Nanobody mutations against Multimerin-2

The starting design was a 126-residue nanobody (VHH), modelled with all three CDR loops against the strands of its target, Multimerin-2 from Mizuhopecten yessoensis (the sequence may be a single domain). Every structure and binding outcome described here came from computation rather than experiment. Residues are numbered sequentially along each chain, not by an antibody scheme.

Target sequence: MNNGHDYHPSTGEFTCDVAGMYLFTLSANVSPGHEMLFCMKYNGHHWRYMAASGSGSHHQTASVSALYRMKHGDIMTVELTRNTDNTMATTTFEGVLLY

Starting design: DVQLVESGGGLVQAGGSLRVSCAASGRTFLLAVMGWFRQAPGKEREFVAAILWPEGNTYYADSVKGRFTISRDSAKNTVYLQMNSLKPEDTAVYYCAAAVEFDSDYVEGPGEYSYWGQGTQVTVSS

Structure prediction before any mutation:
């Protein structure tokens, strides 16, 4: 039986070129019986957590969208902070400049 | 689906110390944060301290910095608040709070916390 680690490297990284207000969207599609906790980190600081759970007999999608003001050179990353096992989730992470 | 139970409250003299605990049970795997708020009679509930559950980063209200320490035991799903140099104005009901969805920029806001305990009384006599 293979138990998952509580800590895995991030699955995405965004580096800001043009300073402004950004909309970040993180989505994950999680298999039944799995639980995952993601965190968006601003320049390494833990900012926004998203919990994803595939309870029951169906895949489930969790998503979060959040606004953050970014400066040139700022980095937003996504970290998989906890996972019930080593199963990978399908994830999408995007940042879009609004103004 | 997360239950929080506080313990360790009591009566203590000014200048003394007390440790309160909060045990989480139920669906705790996805906890992002646990923390403490307090409410004195006739006042609004106010932030005391919080700890990011997976990473251990801590946050404190200015009024308790240097006197209170939040810590955790992840194996027991328990958060602790060590309160030193207690003052009569620390007298309050202390509430444990937790969340699975959490924005750390609003750590001091009670609206960010989805789960609450029933509270434990701390009384500091002069």
């Amino acid at each position: 039986m293979n138990n998952g680690h509580d800590y895995h490297p991030s699955t995405g990284e965004f580096t800001c070129d043009v300073a402004g207000m950004y909309l970040f969207t993180l989505s994950a599609n999680v298999s039944p019986g799995h639980e995952m906790l993601f965190c968006m980190k601003y320049n390494g600081h833990h900012w926004r957590y998203m919990a994803a759970s595939g309870s029951g007999s169906h895949h489930q999608t969790a998503s979060v969208s959040a606004l953050y003001r970014m400066k040139h050179g700022d980095i937003m990353t996504v970290e998989l902070t906890r996972n019930t096992d080593n199963t990978m989730a399908t994830t999408t992470f995007e940042g879009v400049l609004l103004y | 689906d997360v239950q929080l139970v506080e313990s360790g409250g009591g009566l203590v003299q000014a200048g003394g110390s007390l440790r309160v605990s909060c045990a989480a049970s139920g669906r705790t795997f996805l906890l992002a944060v646990m923390g403490w708020f307090r409410q004195a009679p006739g006042k609004e509930r106010e932030f005391v301290a919080a700890i990011l559950w997976p990473e251990g980063n801590t946050y404190y209200a200015d009024s308790v910095k240097g006197r209170f320490t939040i810590s955790r035991d992840s194996a027991k799903n328990t958060v602790y608040l060590q309160m030193n140099s207690l003052k009569p104005e620390d007298t309050a009901v202390y509430y444990c709070a937790a969340a699975v969805e959490f924005d750390s920029d609003y750590v001091e806001g009670p609206g960010e916390y989805s789960y609450w305990g029933q509270g434990t009384q701390v009384t500091v006599s002069s």

In CDR1, Arg27 formed a salt bridge with target Glu35, while Phe29 and Leu30 lay against the surface nearby. CDR2 met target His46, Tyr49 and Thr81. CDR3 ran alongside the target strand from His46 to Ala51, pairing with its backbone through Phe102 and Ser104. All mutations were in the nanobody.

The first mutant was Leu52Arg, in CDR2, where the leucine rested against target His46 and Tyr49. Predicted binding suffered badly. No reliable pose emerged, so the new contacts are unknown, but a long, charged side chain probably fits poorly against these two rings. Leu52 was kept.

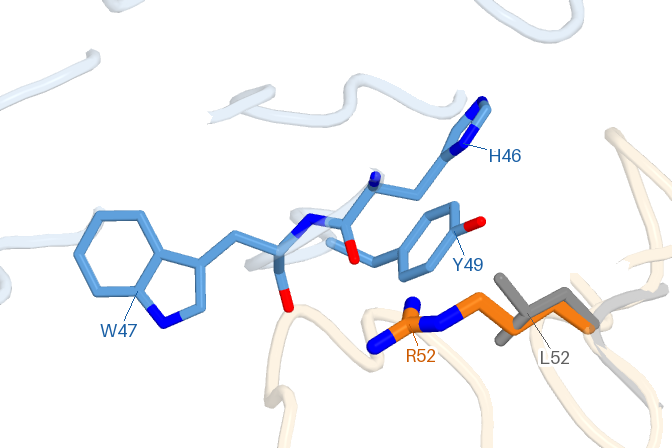
Leu52Arg, overlaid on the earlier design's pose near target His46, Trp47 and Tyr49, with the old side chain gray, the new one orange and target residues blue. Dashes in these pictures mark polar contacts in a single prediction; the text follows the consensus of the predictions, so the two can differ.

Ala32Gly removed a CDR1 methyl group that touched target Tyr49. This mutant's predicted binding was weaker than that of the starting design, and it could not be placed with confidence. Glycine may have left a gap and loosened the loop, and the alanine stayed.

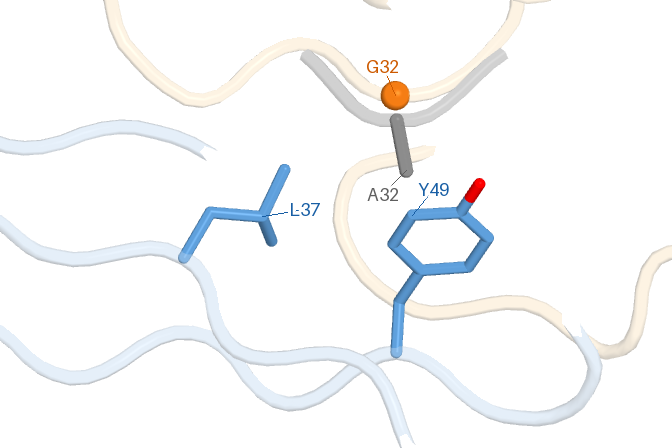
Ala32Gly beside target Leu37 and Tyr49.

Phe29Leu replaced a CDR1 ring that lay against target Glu35, Arg82, Asn83 and Thr84. Introducing it lowered predicted binding. The pose was again uncertain, though leucine plausibly covers too little of this broad patch. Phe29 remained.

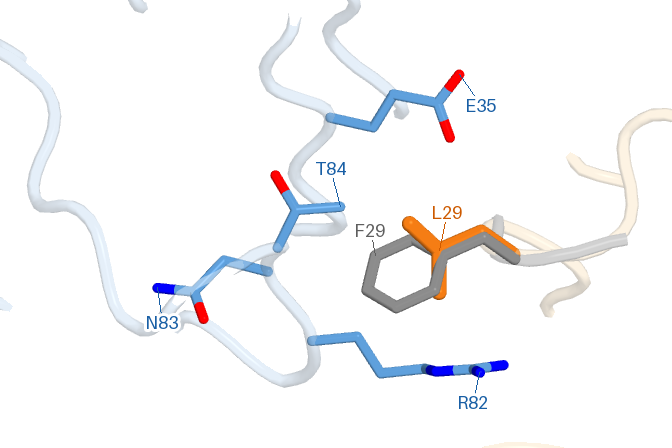
Phe29Leu with target Glu35, Arg82, Asn83 and Thr84.

Ser104Thr altered a CDR3 residue that hydrogen-bonded to the backbone of target His46 and Trp47. Predicted binding improved, making this the best design so far. Threonine kept those bonds and also packed against both residues, while Arg27 gained a hydrogen bond to target Ser53. The extra methyl likely helped, as may threonine's preference for an extended backbone.

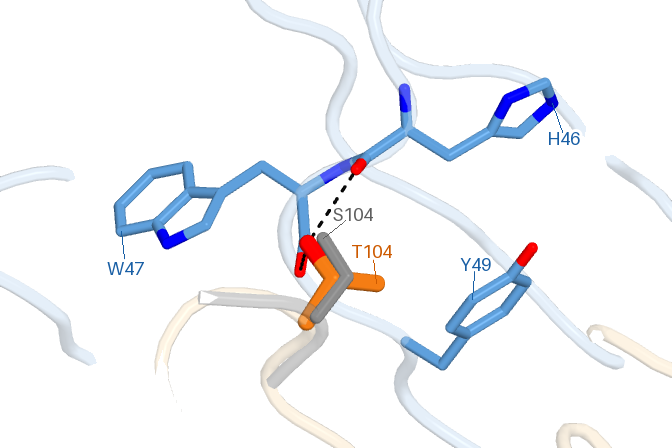
Ser104Thr near target His46, Trp47 and Tyr49.

Asp103Trp changed the neighboring residue, which hydrogen-bonded to target Trp47 and leaned on Arg48. Modelled binding was weaker than for the best design so far, and the mutation was dropped. Tryptophan touched target Arg48 and Ala66 but lost the bond to Trp47, which the nanobody's Asp105 picked up. A small acid probably suits the spot beside the arginine better than a bulky ring.

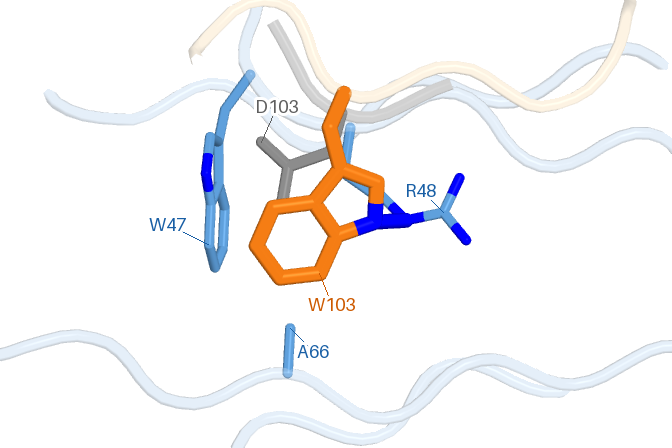
Asp103Trp with target Trp47, Arg48 and Ala66.

Leu30Tyr replaced a CDR1 leucine nestled among target Glu35, Met36, Leu37 and Ala51. It reduced predicted binding and was not kept. Tyrosine hydrogen-bonded to target Glu35 and Ser53 but left Met36 and Leu37, and Phe102 lost its packing on target Tyr49. The polar gains apparently did not repay the lost hydrophobic fit.

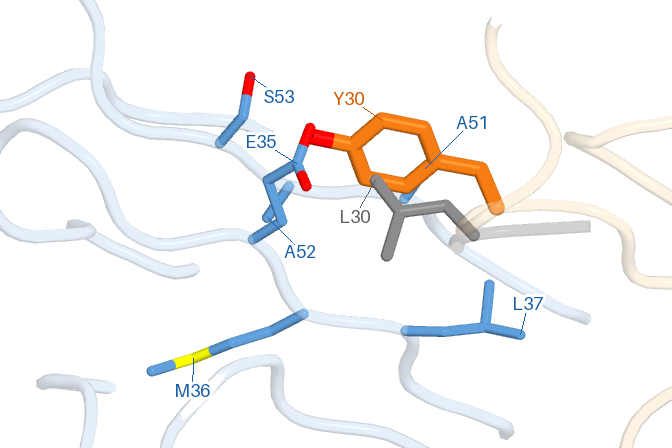
Leu30Tyr among target Glu35, Met36, Leu37, Ala51 and Ser53.

Asp105Asn neutralized a CDR3 residue that only grazed target Trp47 and Tyr68. Predicted binding improved, and the mutation was carried forward. Asparagine touched the same residues just as lightly, so the contacts do not explain the gain. Removing a charge from this acidic loop may have helped.

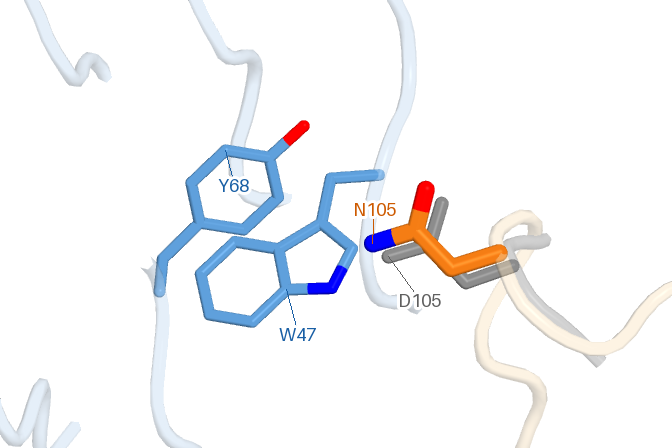
Asp105Asn near target Trp47 and Tyr68.

Leu31Ser altered a CDR1 residue in marginal contact with target Leu37. Its predicted binding was much weaker than that of the best design so far, so the leucine stayed. Residue 31 gained a backbone hydrogen bond to target Arg82, but Leu30, Leu52 and Glu55 lost packing on target Leu37, His46 and Tyr49, respectively. Leu31 may support the shape of the loops more than it grips the target.

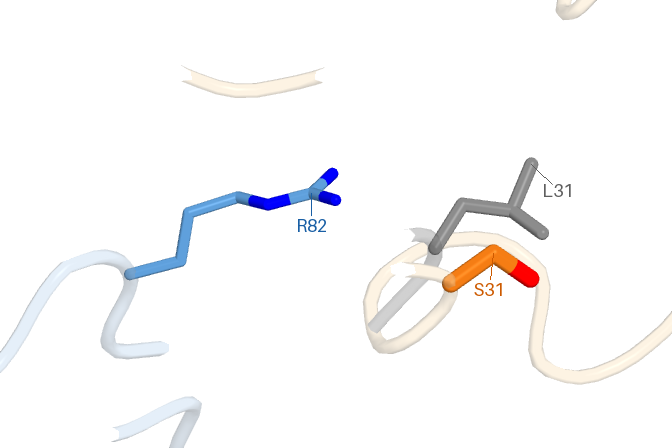
Leu31Ser near target Arg82.

Val100Lys replaced a CDR3 valine that sat against target Ala51. Introducing it raised predicted binding, and it joined Thr104 and Asn105 in the best design so far. Lysine only brushed target Leu37, Tyr49 and Ala51, but Ala32 now reached Leu37. The benefit may have been indirect, through the way the loops settled.

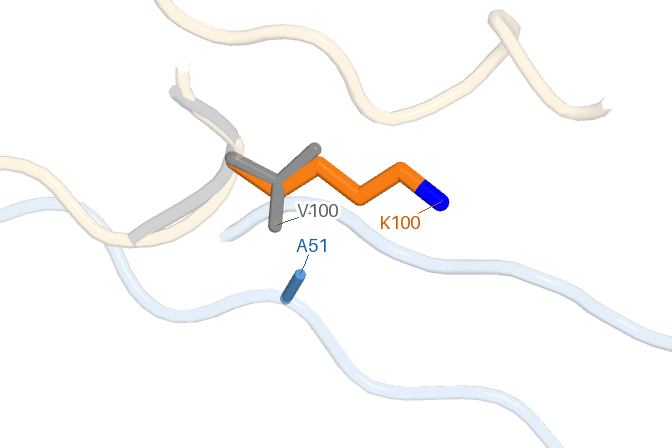
Val100Lys beside target Ala51.

Glu55Pro removed a CDR2 acid that packed against and hydrogen-bonded to target His46 and Tyr49, but also lay near the like charge of target Glu79. Predicted binding was essentially unaffected, and the mutation was not adopted. Proline kept only the His46 packing, and Leu52 lost both its contacts. New hydrogen bonds elsewhere, including one from the Pro54 backbone to target Tyr49, may have offset the losses, together with relief of the repulsion.

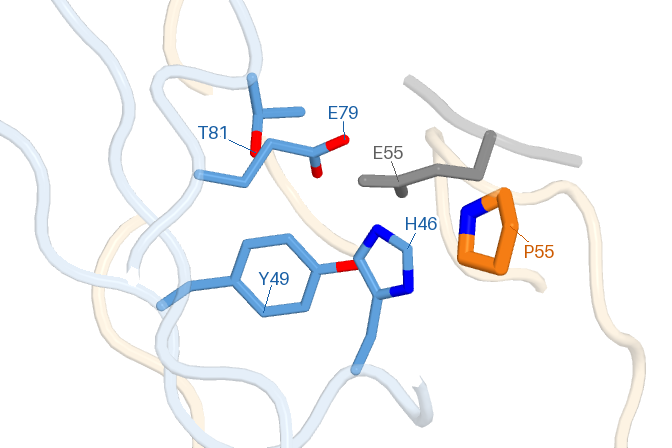
Glu55Pro with target His46, Tyr49, Glu79 and Thr81.

Lys100Ile/Asp103Tyr/Asn105Glu changed two lightly touching CDR3 residues and the aspartate bonded to target Trp47. Modelled binding was far weaker than for the best design so far, and none of the three was kept. Ile100 made little contact, Tyr103 packed on target Trp47 and Arg48 and moved its hydrogen bond to Arg48, and Glu105 bonded to target Tyr68. Ala32 lost target Leu37. No one mutation can be blamed, though the result echoed the earlier costs of a ring at 103 and an acid at 105.

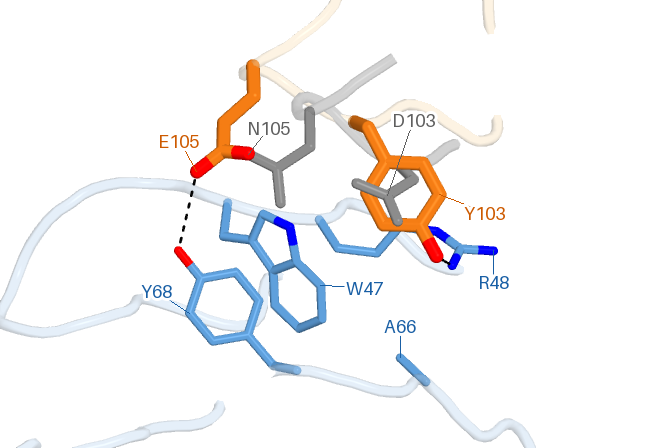
Asp103Tyr and Asn105Glu with target Trp47, Arg48, Ala66 and Tyr68.

In Glu55Asp/Glu101Asn/Glu112Trp, the first glutamate was the one near target Glu79. The second formed a salt bridge with target Arg48, touched Met50 and bonded to the Ala51 backbone, and the third had no stable contact. Introducing the trio raised predicted binding, and all three were carried forward. Asp55 kept both hydrogen bonds without the close approach to Glu79, Asn101 kept only the backbone bond, and Trp112 packed against Arg48. Less repulsion and new packing may have outweighed the lost salt bridge, but the contributions were not separated.

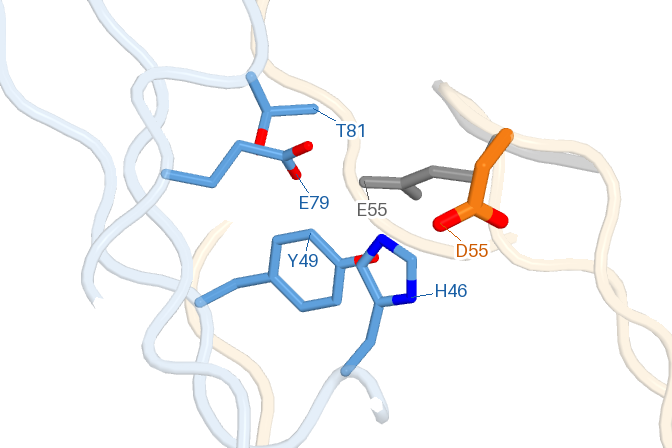
Glu55Asp with target His46, Tyr49, Glu79 and Thr81.

Leu30Trp/Leu31Met/Phe102Tyr altered the leucine in the hydrophobic patch, its barely contacting neighbor, and the phenylalanine paired with target Tyr49. Predicted binding suffered heavily, and the mutant was discarded. Trp30 lost target Met36 and Leu37, Met31 made no lasting contact, and Asp55 came away from target His46. Tyr102 held its contacts and added a backbone hydrogen bond to target Arg48. Trp30 resembled the earlier tyrosine, making it a plausible but unproven cause.

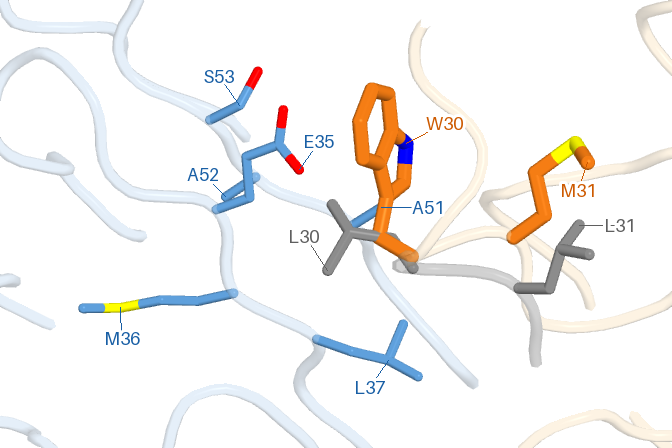
Leu30Trp and Leu31Met near target Glu35, Met36, Leu37 and Ala51.

Phe29Leu/Asp55Leu/Asn101Asp changed the CDR1 ring, by now also backbone-bonded to target Arg82, along with the residues bonded to target His46, Tyr49 and Ala51. This mutant's predicted binding was weaker than that of the best design so far, and it was set aside. Leu29 kept the backbone bond but packed only on target Thr84, Leu55 lost both hydrogen bonds, and Asp101 kept its bond to Ala51. Phe29Leu had been unfavorable alone, so it probably contributed.

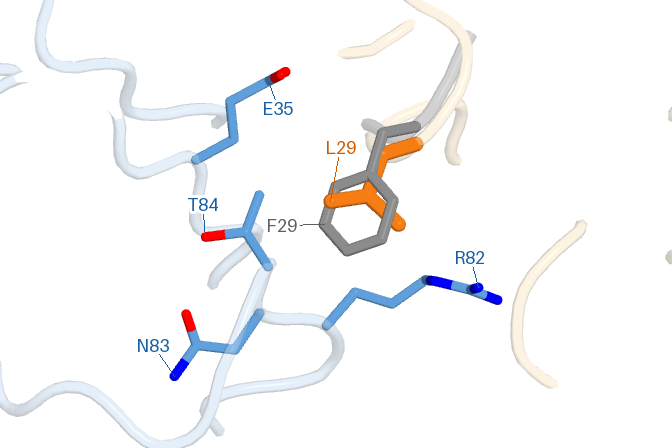
Phe29Leu with target Glu35, Arg82, Asn83 and Thr84.

Ala32Tyr enlarged the small residue lying against target Leu37 and Tyr49. Introducing it lowered predicted binding sharply, and the alanine was retained. Tyrosine touched the same two residues, but Asp55 lost target His46 and Phe102 lost its packing on Tyr49. The ring likely crowded the neighboring loops, and with the glycine result this suggests a space about the size of a methyl group.

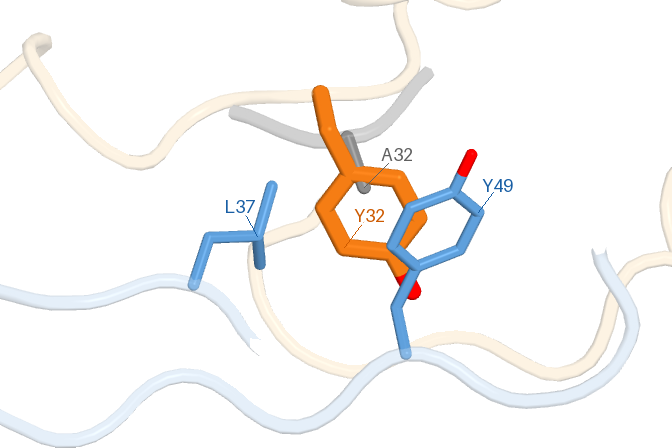
Ala32Tyr beside target Leu37 and Tyr49.

Ala99Ser/Asn101Glu/Asn105Asp changed an alanine with no steady target contact and restored two original acids, replacing the asparagines that bonded to target Ala51 and grazed Trp47 and Tyr68. Predicted binding suffered greatly, and the mutant was not kept. Glu101 regained its salt bridge with target Arg48 and its Met50 contact, while positions 99 and 105 showed no change in contacts. These contacts do not account for the drop. Added negative charge or a disturbance at the base of the loop may have been responsible.

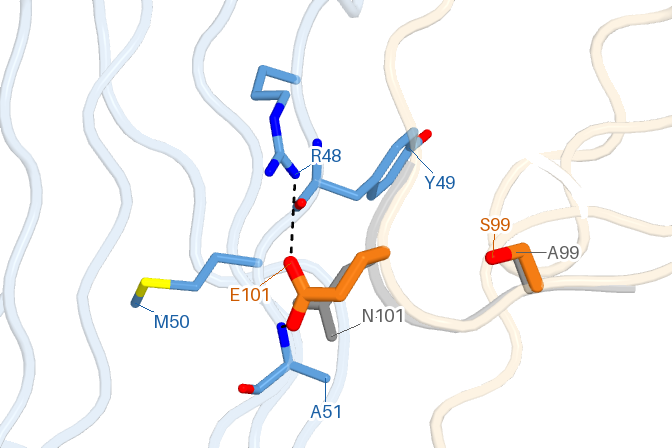
Asn101Glu and Ala99Ser near target Arg48, Tyr49, Met50 and Ala51.

The best design overall was Glu55Asp/Val100Lys/Glu101Asn/Ser104Thr/Asp105Asn/Glu112Trp. Its predicted binding was far better than that of the starting design, and its interface was modelled with confidence.

Final design: DVQLVESGGGLVQAGGSLRVSCAASGRTFLLAVMGWFRQAPGKEREFVAAILWPDGNTYYADSVKGRFTISRDSAKNTVYLQMNSLKPEDTAVYYCAAAKNFDTNYVEGPGWYSYWGQGTQVTVSS

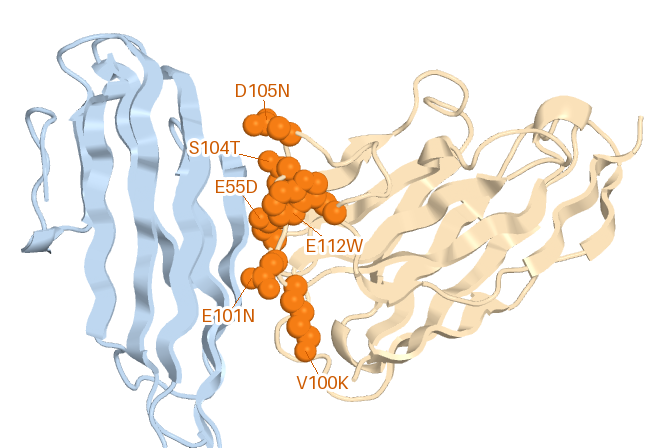
The final complex, with the target pale blue, the nanobody pale orange and side chains that differ from the start as orange spheres.

Against this target, the predictions favor a CDR3 that pairs with the backbone at target Trp47 and Tyr49, with Phe102 retained, a small acid at 103 and threonine at 104. They favor lysine over valine at 100 and a neutral amide at 105. Asp55, Asn101 and Trp112 were favored as a set. In the other loops, they favor Phe29 against target Glu35 and Arg82 to Thr84, leucine at 30 and 31, alanine at 32, and Leu52 against target His46 and Tyr49, with Arg27 bridging to Glu35 as it did from the start. They argue against large rings at 30, 32 or 103, smaller side chains at 29, 31 or 32, arginine at 52, and extra acids in CDR3. New hydrogen bonds or salt bridges were no guarantee of better predicted binding, especially when existing packing was lost.